# Designing a minibinder against a bacterial DUF2059 domain-containing protein

Target sequence: MKQVCVGMLILMAIVSGQAQDIGQSKDFDYTTYGQMIYWKALTPEEKKVFLHAYLYRTYEIGNELKQNRKLKSAAPRYSAEIAEPVYKIFRDLDETGKNDLIYWIDTFYKHEFNHKESFNKALPYAFRKLKSGPETMNDVYKRSYPQ

Starting binder sequence: NSMEEIIKRLLELVDDLMFILDEIYDKAKEAKRKGKITEEQFNEIVENLVLIFHILEKIKKILKSQ

A model of the two together, with the target as the first chain:
Amino acid sequence: MKQVCVGMLILMAIVSGQAQDIGQSKDFDYTTYGQMIYWKALTPEEKKVFLHAYLYRTYEIGNELKQNRKLKSAAPRYSAEIAEPVYKIFRDLDETGKNDLIYWIDTFYKHEFNHKESFNKALPYAFRKLKSGPETMNDVYKRSYPQ
Amino acid sequence: NSMEEIIKRLLELVDDLMFILDEIYDKAKEAKRKGKITEEQFNEIVENLVLIFHILEKIKKILKSQ
């Protein structure tokens, strides 16, 4: 986790340095660059750690809501709408499934028009690809034009 | 090299279009599974997606022959 945070800060510093000539200060705020920049800065092993941290934080937020008198009423909705969908993705994920999930998250963020999308959009995309099997439009095309 | 950069950008755009075709395919599979479209409608969509994909592959080959 700490190495991932340091990597993100370094990336933000590089981007901010390029923007200095426009007269607008770009603080080292990794939230400004979204989860895509953070994700792309990770090694494959760091991406596995990030996925486990994401799952753990999802669980931890649920507990914090239930234990806070001011926020307790939000816990059932958080669980149903946010936490349980995430748990479903991880419930039976082995090492192969985890590597495939990472591959599809990478594929999602490969395309510039997806760079603005948060991780909570990339993760369901990747899970859908994992559950639908590996068949893509390219695979369908190759069966139709087997050259 | 400006020509190499232009060709590289065009290839990236073709890959972006192919990603979008794959998204349409995924949505069509989901729509069929949910009963929102018939199998006949699904097959027609896929046939046209294959044709578009084939055209994009031909463009990609032209760009790579540079």

All structures and effects on binding described here were computed, and none was measured in an experiment.

## Asp16 to Lys

Changing Asp16 to Lys in the binder's first helix was predicted to make it bind far better. Asp16 had hydrogen-bonded to target His111 and rested against target Phe113, whereas Lys kept only the Phe113 contact. The binder's Asp15 took over the bond to His111, and its Lys8 replaced Arg9 in a salt bridge with target Glu112. The gain may have come from this rearrangement more than from Lys itself. This variant became the baseline.

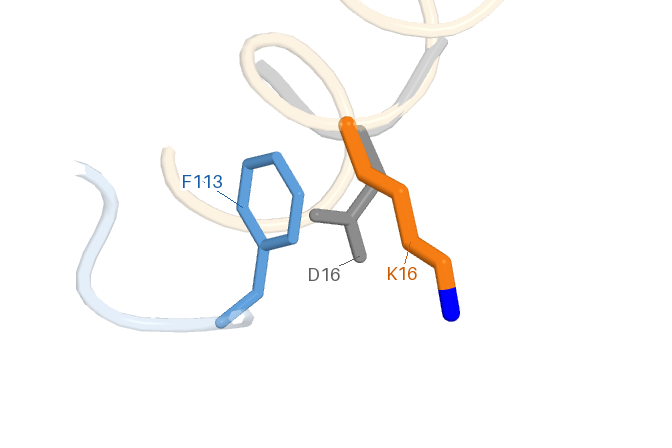
Asp16 to Lys beside target Phe113, with the old binder laid onto the new pose, the old side chain gray, the new one orange and the target blue. Here and below, any dashes link polar atoms that lie close in one sampled model; only those that persist from model to model count as bonds in the text.

## Lys27 to Leu

Replacing Lys27 with Leu was predicted to be neutral. Neither side chain held a steady contact with the target, which probably explained the indifference. The baseline stood.

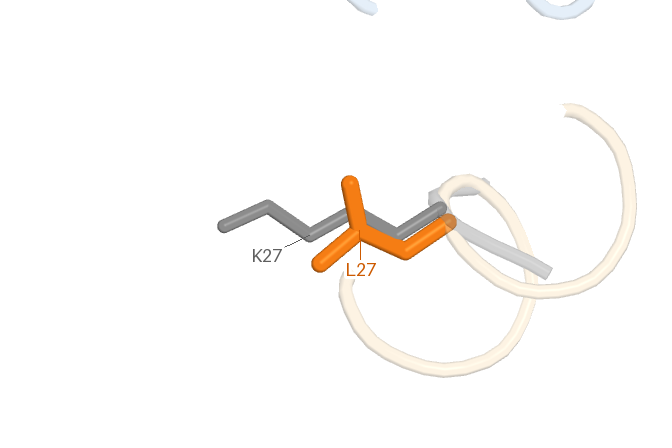
Lys27 to Leu, with no target residue near enough to draw.

## Phe19 to His, Asp22 to Gln, His54 to Trp

With Phe19 changed to His, Asp22 to Gln and His54 to Trp, the binder was predicted to bind far worse. In the baseline, Phe19 sat among the target's Phe108, His111, Phe113 and Tyr125. Asp22 bonded to target Lys129 and the Met137 backbone, and His54, on the second helix, hydrogen-bonded to target Tyr141. The variant could not be placed reliably, so its contacts were unknown, and it was dropped.

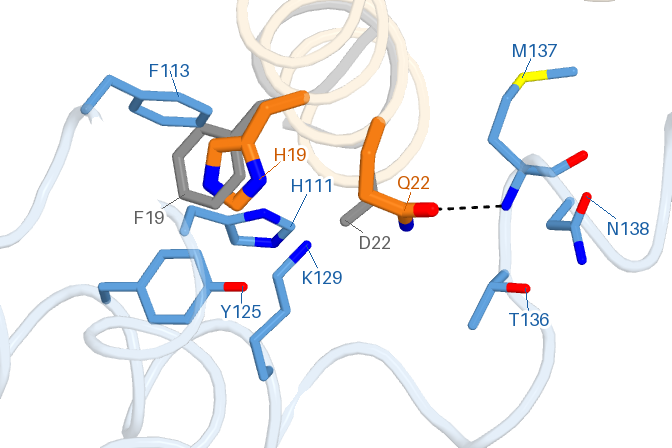
Phe19 to His and Asp22 to Gln, with target residues including His111, Phe113, Tyr125, Lys129 and Met137.

## Phe19 to Ile, Lys29 to Tyr, Leu51 to Ile

Combining Phe19 to Ile, Lys29 to Tyr and Leu51 to Ile was predicted to be strongly deleterious. No dependable binding arrangement emerged. Branched Ile may have fitted the target's aromatic cluster poorly, while Tyr may have failed to replace Lys29's hydrogen bonds to the backbone of target Ser132 and Glu135. Leu51 had only grazed target Tyr145. The changes were discarded.

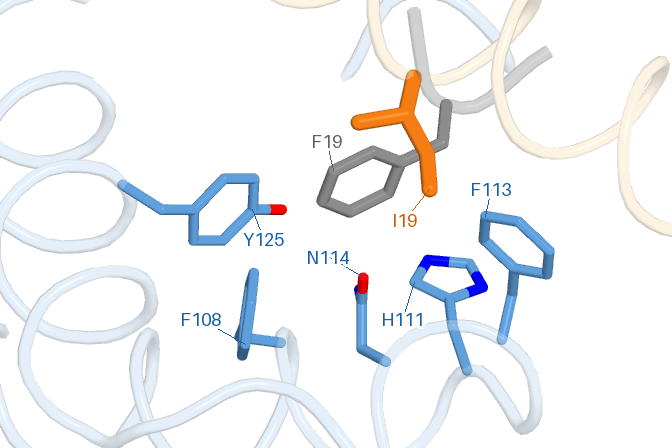
Phe19 to Ile among target Phe108, His111, Phe113, Asn114 and Tyr125.

## Lys8 to Glu, Asp26 to Glu, His54 to Asn

The variant with Lys8 to Glu, Asp26 to Glu and His54 to Asn was predicted to bind worse. Glu8 lost the salt bridge to target Glu112, while Asn54 preserved the contacts with target Tyr141 and Tyr145. Asp26 had paired with both Arg128 and Lys129 of the target, but the longer Glu paired only with Lys129. That was a plausible cause, though it was not isolated. The baseline was retained.

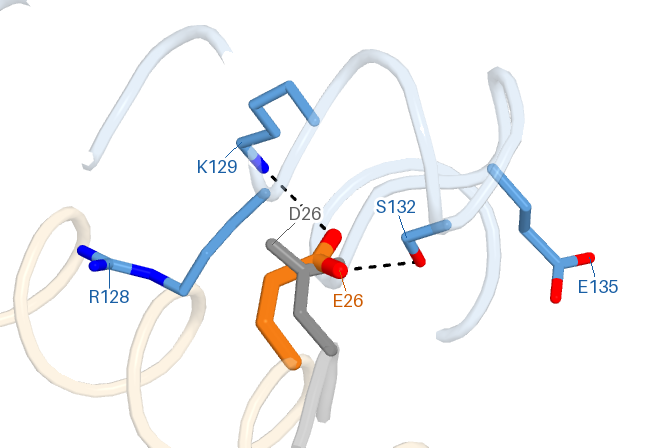
Asp26 to Glu near target Arg128, Lys129, Ser132 and Glu135.

## Glu12 to His, Asp15 to Val, Asp22 to Gln

Changing Glu12 to His, Asp15 to Val and Asp22 to Gln was predicted to be highly deleterious. His12 reached target Phe113, but Val15 could not hydrogen-bond to target His111. Uncharged Gln22 still touched target Met137, yet lost both the bond to its backbone and the salt bridge to Lys129. These polar losses probably outweighed the new contact, and nothing was kept.

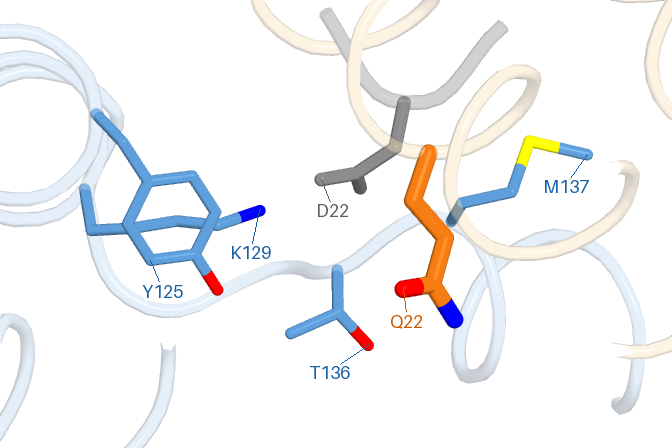
Asp22 to Gln near target Tyr125, Lys129, Thr136 and Met137.

## Asp15 to Glu, Asp26 to Glu, Lys29 to Arg

Together, Asp15 to Glu, Asp26 to Glu and Lys29 to Arg were predicted to make the design bind far worse. Arg29 reproduced the contacts of Lys, but Glu15 missed target His111 and Glu26 again missed target Arg128. Every charge was conserved, which suggested that side-chain length and shape mattered too. The baseline stayed.

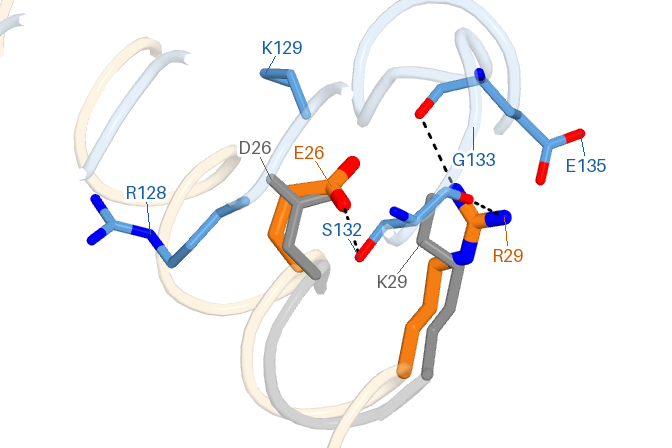
Asp26 to Glu and Lys29 to Arg, with target Arg128, Lys129, Ser132, Gly133 and Glu135.

## Lys16 to Glu, Glu30 to Tyr, Glu57 to Asp

Lys16 to Glu, Glu30 to Tyr and Glu57 to Asp were jointly predicted to be neutral. Glu16 still lay against target Phe113, Tyr30 traded a salt bridge with target Lys131 for simple contact, and Asp57 added a hydrogen bond to target Tyr141. Unless the effects cancelled, position 16 needed no positive charge, and a side chain longer than Asp may have sufficed. The baseline was unchanged.

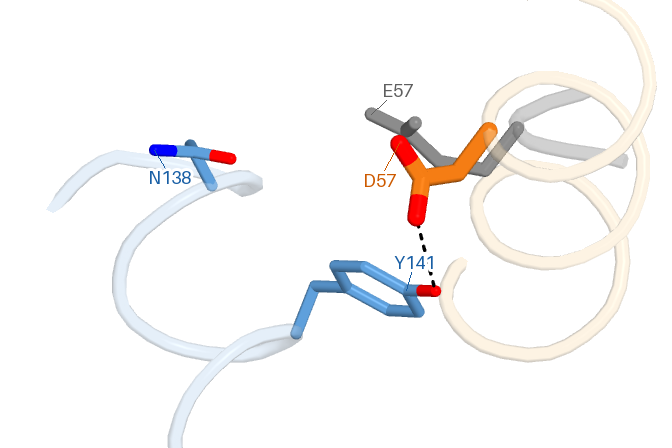
Glu57 to Asp beside target Asn138 and Tyr141.

## Glu30 to Pro

Changing Glu30 to Pro made no appreciable difference to predicted binding. The salt bridge to target Lys131 disappeared, as did the one between binder Lys8 and target Glu112, so both seemed dispensable. Pro, which tends to disrupt helices, was not adopted.

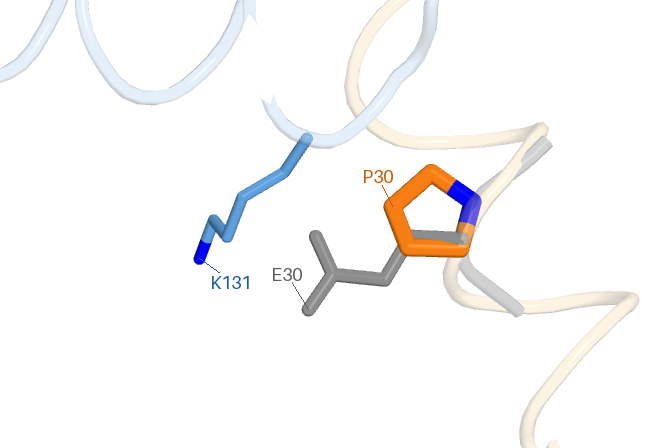
Glu30 to Pro near target Lys131.

## Glu12 to Gln, Glu30 to Gln, Leu51 to Met

With Glu12 to Gln, Glu30 to Gln and Leu51 to Met, the design was predicted to bind about as well as before. Gln12 turned a like-charge encounter with target Glu112 into a hydrogen bond, although binder Lys8 lost its bridge to that residue. Gln30 bonded to target Ser132 instead of Lys131, and Met51 made no lasting contact. These exchanges may have balanced out, and the baseline held.

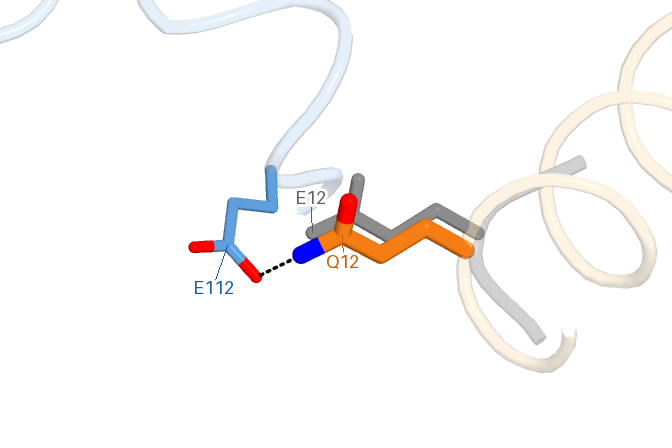
Glu12 to Gln beside target Glu112.

## Tyr25 to Ala

Tyr25 to Ala was predicted to be deleterious. The ring had covered target Glu135, Thr136, Met137 and Val140 and hydrogen-bonded to Glu135, whereas Ala reached only Met137. Made alone, the change suggested that this patch needed a large side chain. Tyr was kept.

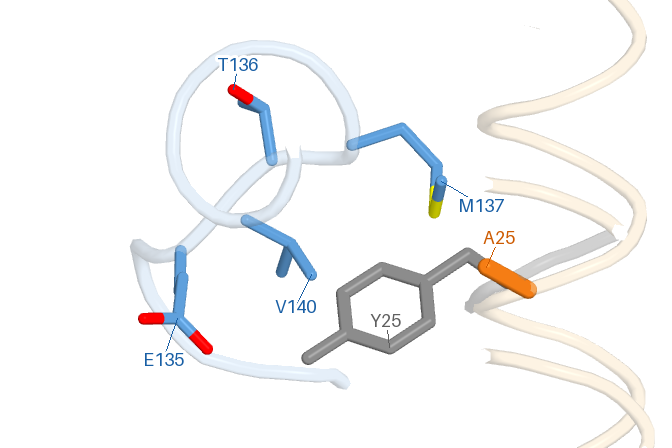
Tyr25 to Ala against target Glu135, Thr136, Met137 and Val140.

## Tyr25 to Phe, Lys29 to Met, Glu30 to Ala

The combination of Tyr25 to Phe, Lys29 to Met and Glu30 to Ala was predicted to bind worse. Phe kept most of the ring's contacts but, lacking the hydroxyl, lost target Glu135. Met29 gave up the backbone bonds to target Ser132 and Glu135, and Ala30 lost target Lys131. Since position 30 had tolerated other changes, the missing hydrogen bonds to this loop were the likelier cause. The variant was set aside.

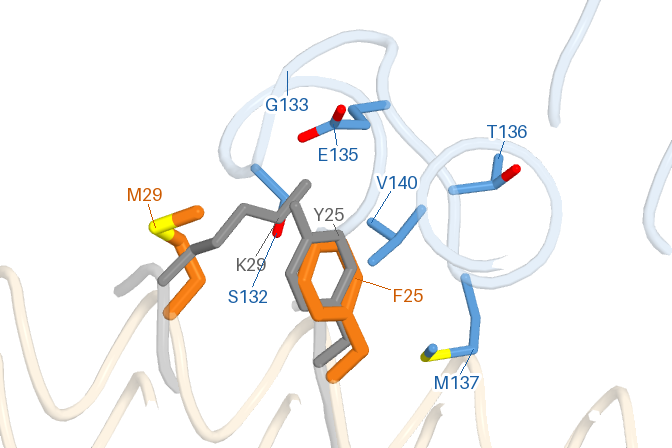
Tyr25 to Phe and Lys29 to Met, with target residues including Ser132, Glu135, Met137 and Val140.

## Lys8 to Arg

Swapping Lys8 for Arg left predicted binding essentially unchanged. Both cationic side chains formed the salt bridge with target Glu112, and the baseline kept Lys.

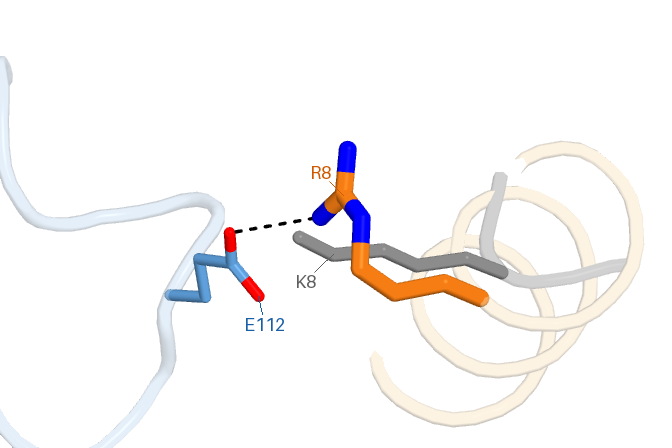
Lys8 to Arg beside target Glu112.

## Leu49 to Phe

On the second helix, Leu49 to Phe was predicted to be neutral. Both side chains leaned on target Met137, and the larger ring found no additional partner. Leu remained.

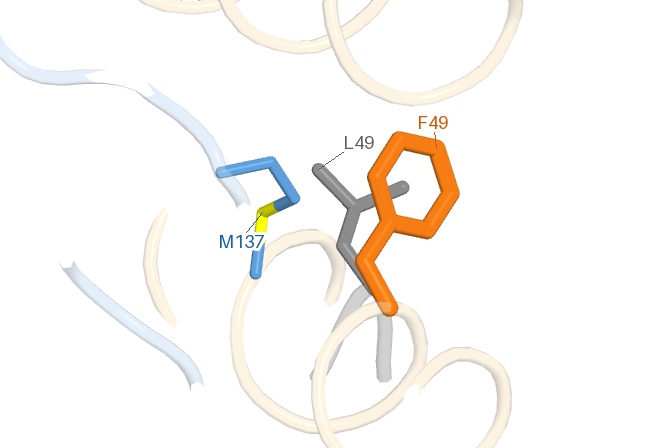
Leu49 to Phe against target Met137.

## Phe19 to Leu, Glu23 to Lys, Phe53 to Ile

Changing Phe19 to Leu, Glu23 to Lys and Phe53 to Ile was predicted to be deleterious. Leu19 kept target His111 and Phe113 but fell short of Phe108 and Tyr125. Ile53 kept target Met137 and Tyr141 but lost Asn138. Lys23 touched target Arg128 as Glu had, now with a like charge. Reduced packing was a plausible explanation, and the baseline stood.

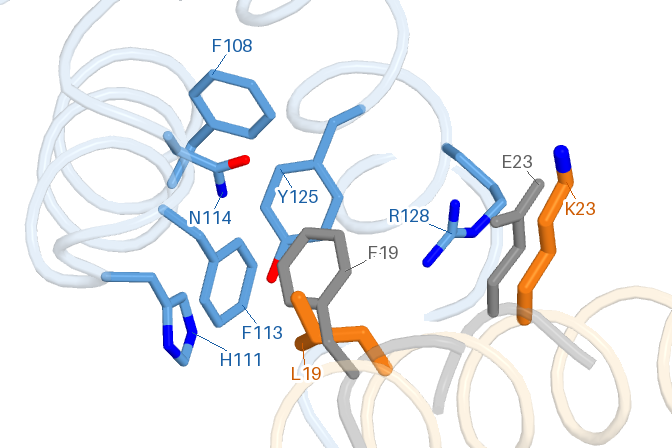
Phe19 to Leu and Glu23 to Lys, with target residues including Phe108, His111, Phe113, Tyr125 and Arg128.

## Glu12 to Ile, Glu23 to Ala, Leu51 to Lys

The variant carrying Glu12 to Ile, Glu23 to Ala and Leu51 to Lys was predicted to bind better. Ile12 removed a negative charge beside target Glu112 and nestled against both it and Phe113. Ala23 only brushed target Arg128, and Lys51 had no steady partner. The new nonpolar contact offered a possible explanation, but no variant separated the changes. All three entered the new baseline.

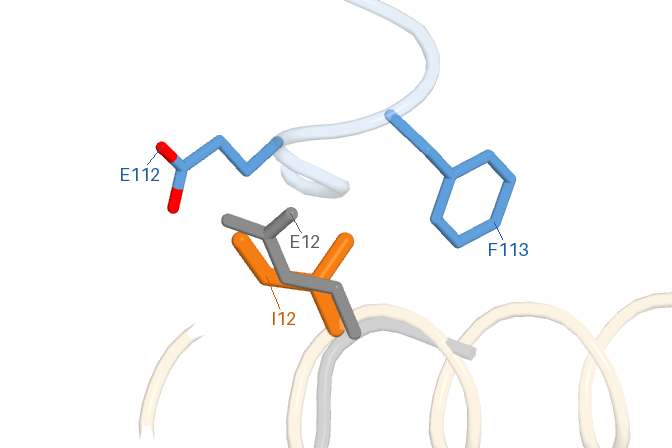
Glu12 to Ile beside target Glu112 and Phe113.

## Leu21 to Tyr

Leu21 to Tyr was predicted to be neutral. Either side chain merely skimmed target Met137, so the extra bulk apparently added nothing. The baseline kept Leu.

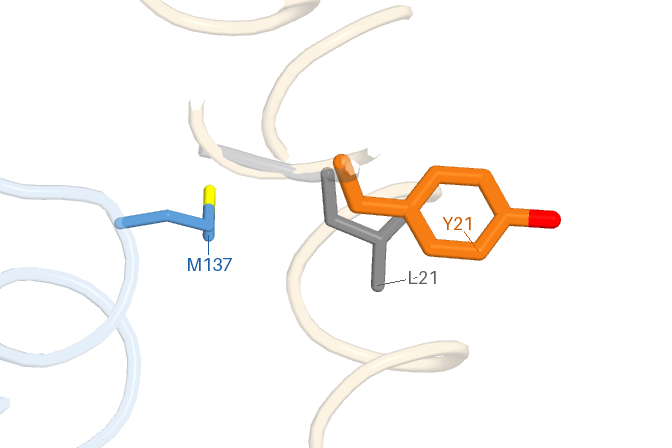
Leu21 to Tyr near target Met137.

## Phe19 to Lys, Asp26 to Met, Val50 to Ile

With Phe19 to Lys, Asp26 to Met and Val50 to Ile, the design was predicted to bind far worse. Its position on the target was left uncertain. The changes put a charge where a ring had met the target's aromatic cluster, removed the acid paired with target Arg128 and Lys129, and enlarged a residue touching target Met137, Tyr141 and Tyr145. Any of them could have contributed, and none was kept.

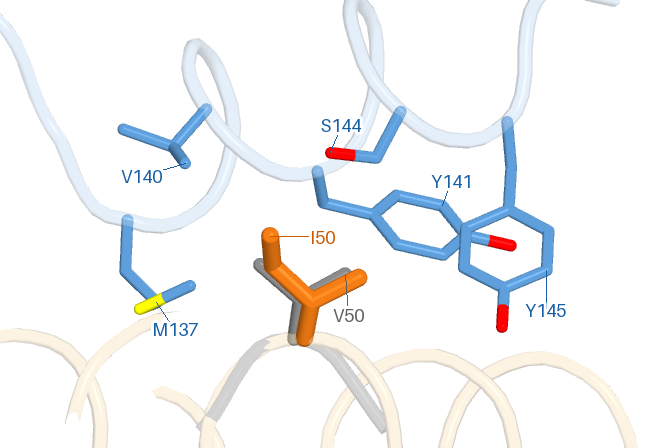
Val50 to Ile, with the variant laid onto the earlier design's pose, near target Met137, Val140, Tyr141, Ser144 and Tyr145.

## Asp22 to Glu, Leu49 to Phe, Phe53 to Leu

Asp22 to Glu, Leu49 to Phe and Phe53 to Leu were together predicted to be deleterious. Glu22 preserved the bonds to target Lys129 and the Met137 backbone, and Phe49 had been neutral alone. Leu53 lost target Asn138, as Ile had, which pointed tentatively to the missing ring, though a less comfortable fit of Glu22 remained possible. The baseline was retained.

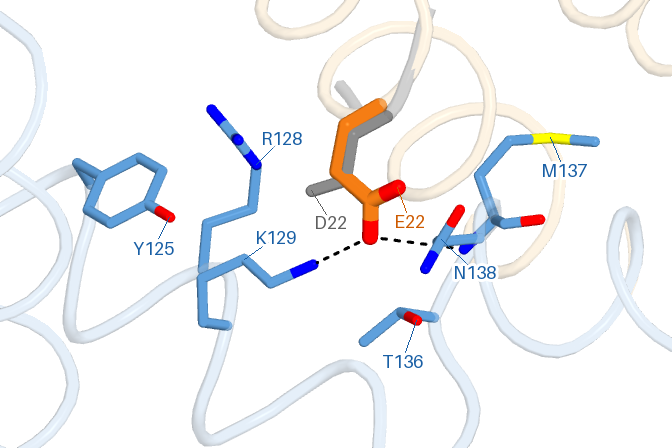
Asp22 to Glu, with target residues including Arg128, Lys129, Met137 and Asn138.

## The resulting design and what the target wants

The best design carried Glu12 to Ile, Asp16 to Lys, Glu23 to Ala and Leu51 to Lys. It was predicted to bind far better than the starting binder, with a confidently modelled interface.

Final binder sequence: NSMEEIIKRLLILVDKLMFILDAIYDKAKEAKRKGKITEEQFNEIVENLVKIFHILEKIKKILKSQ

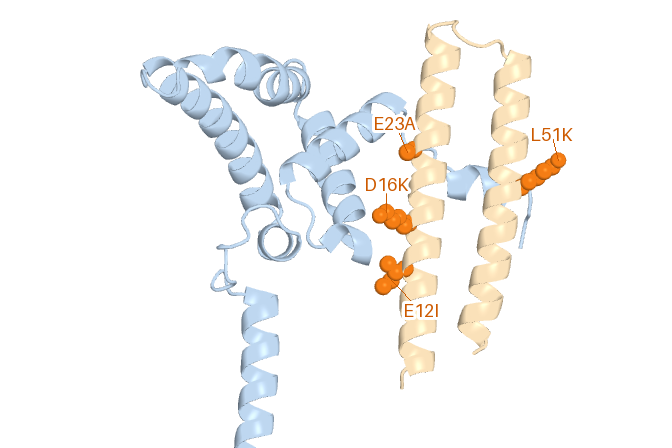
The final complex, with the target pale blue, the binder pale orange and the side chains that differ from the start as orange spheres.

Along the binder's first helix, the predictions favored Phe19 in the target's aromatic cluster, with Ile12 and a side chain longer than Asp at position 16 against target Phe113. They favored short acids at three sites: Asp15 for target His111, Asp22 for target Lys129 and the Met137 backbone, and Asp26 for target Arg128 and Lys129. The target's loop around Ser132 and Glu135 appeared to want hydrogen-bond donors, supplied by Lys29 and by Tyr25, whose ring also covered target Met137 and Val140.

On the second helix, the favored design set nonpolar Leu49, Val50 and Phe53 against target Met137, with His54 and Glu57 meeting target Tyr141. Binder positions 8, 21, 27, 30 and 49 each tolerated a lone change.

The predictions argued against shrinking Tyr25. They also disfavored replacing Phe19 or Phe53, lengthening or neutralizing the three aspartates, and removing the donor at position 29, although these warnings rested on variants with several simultaneous changes.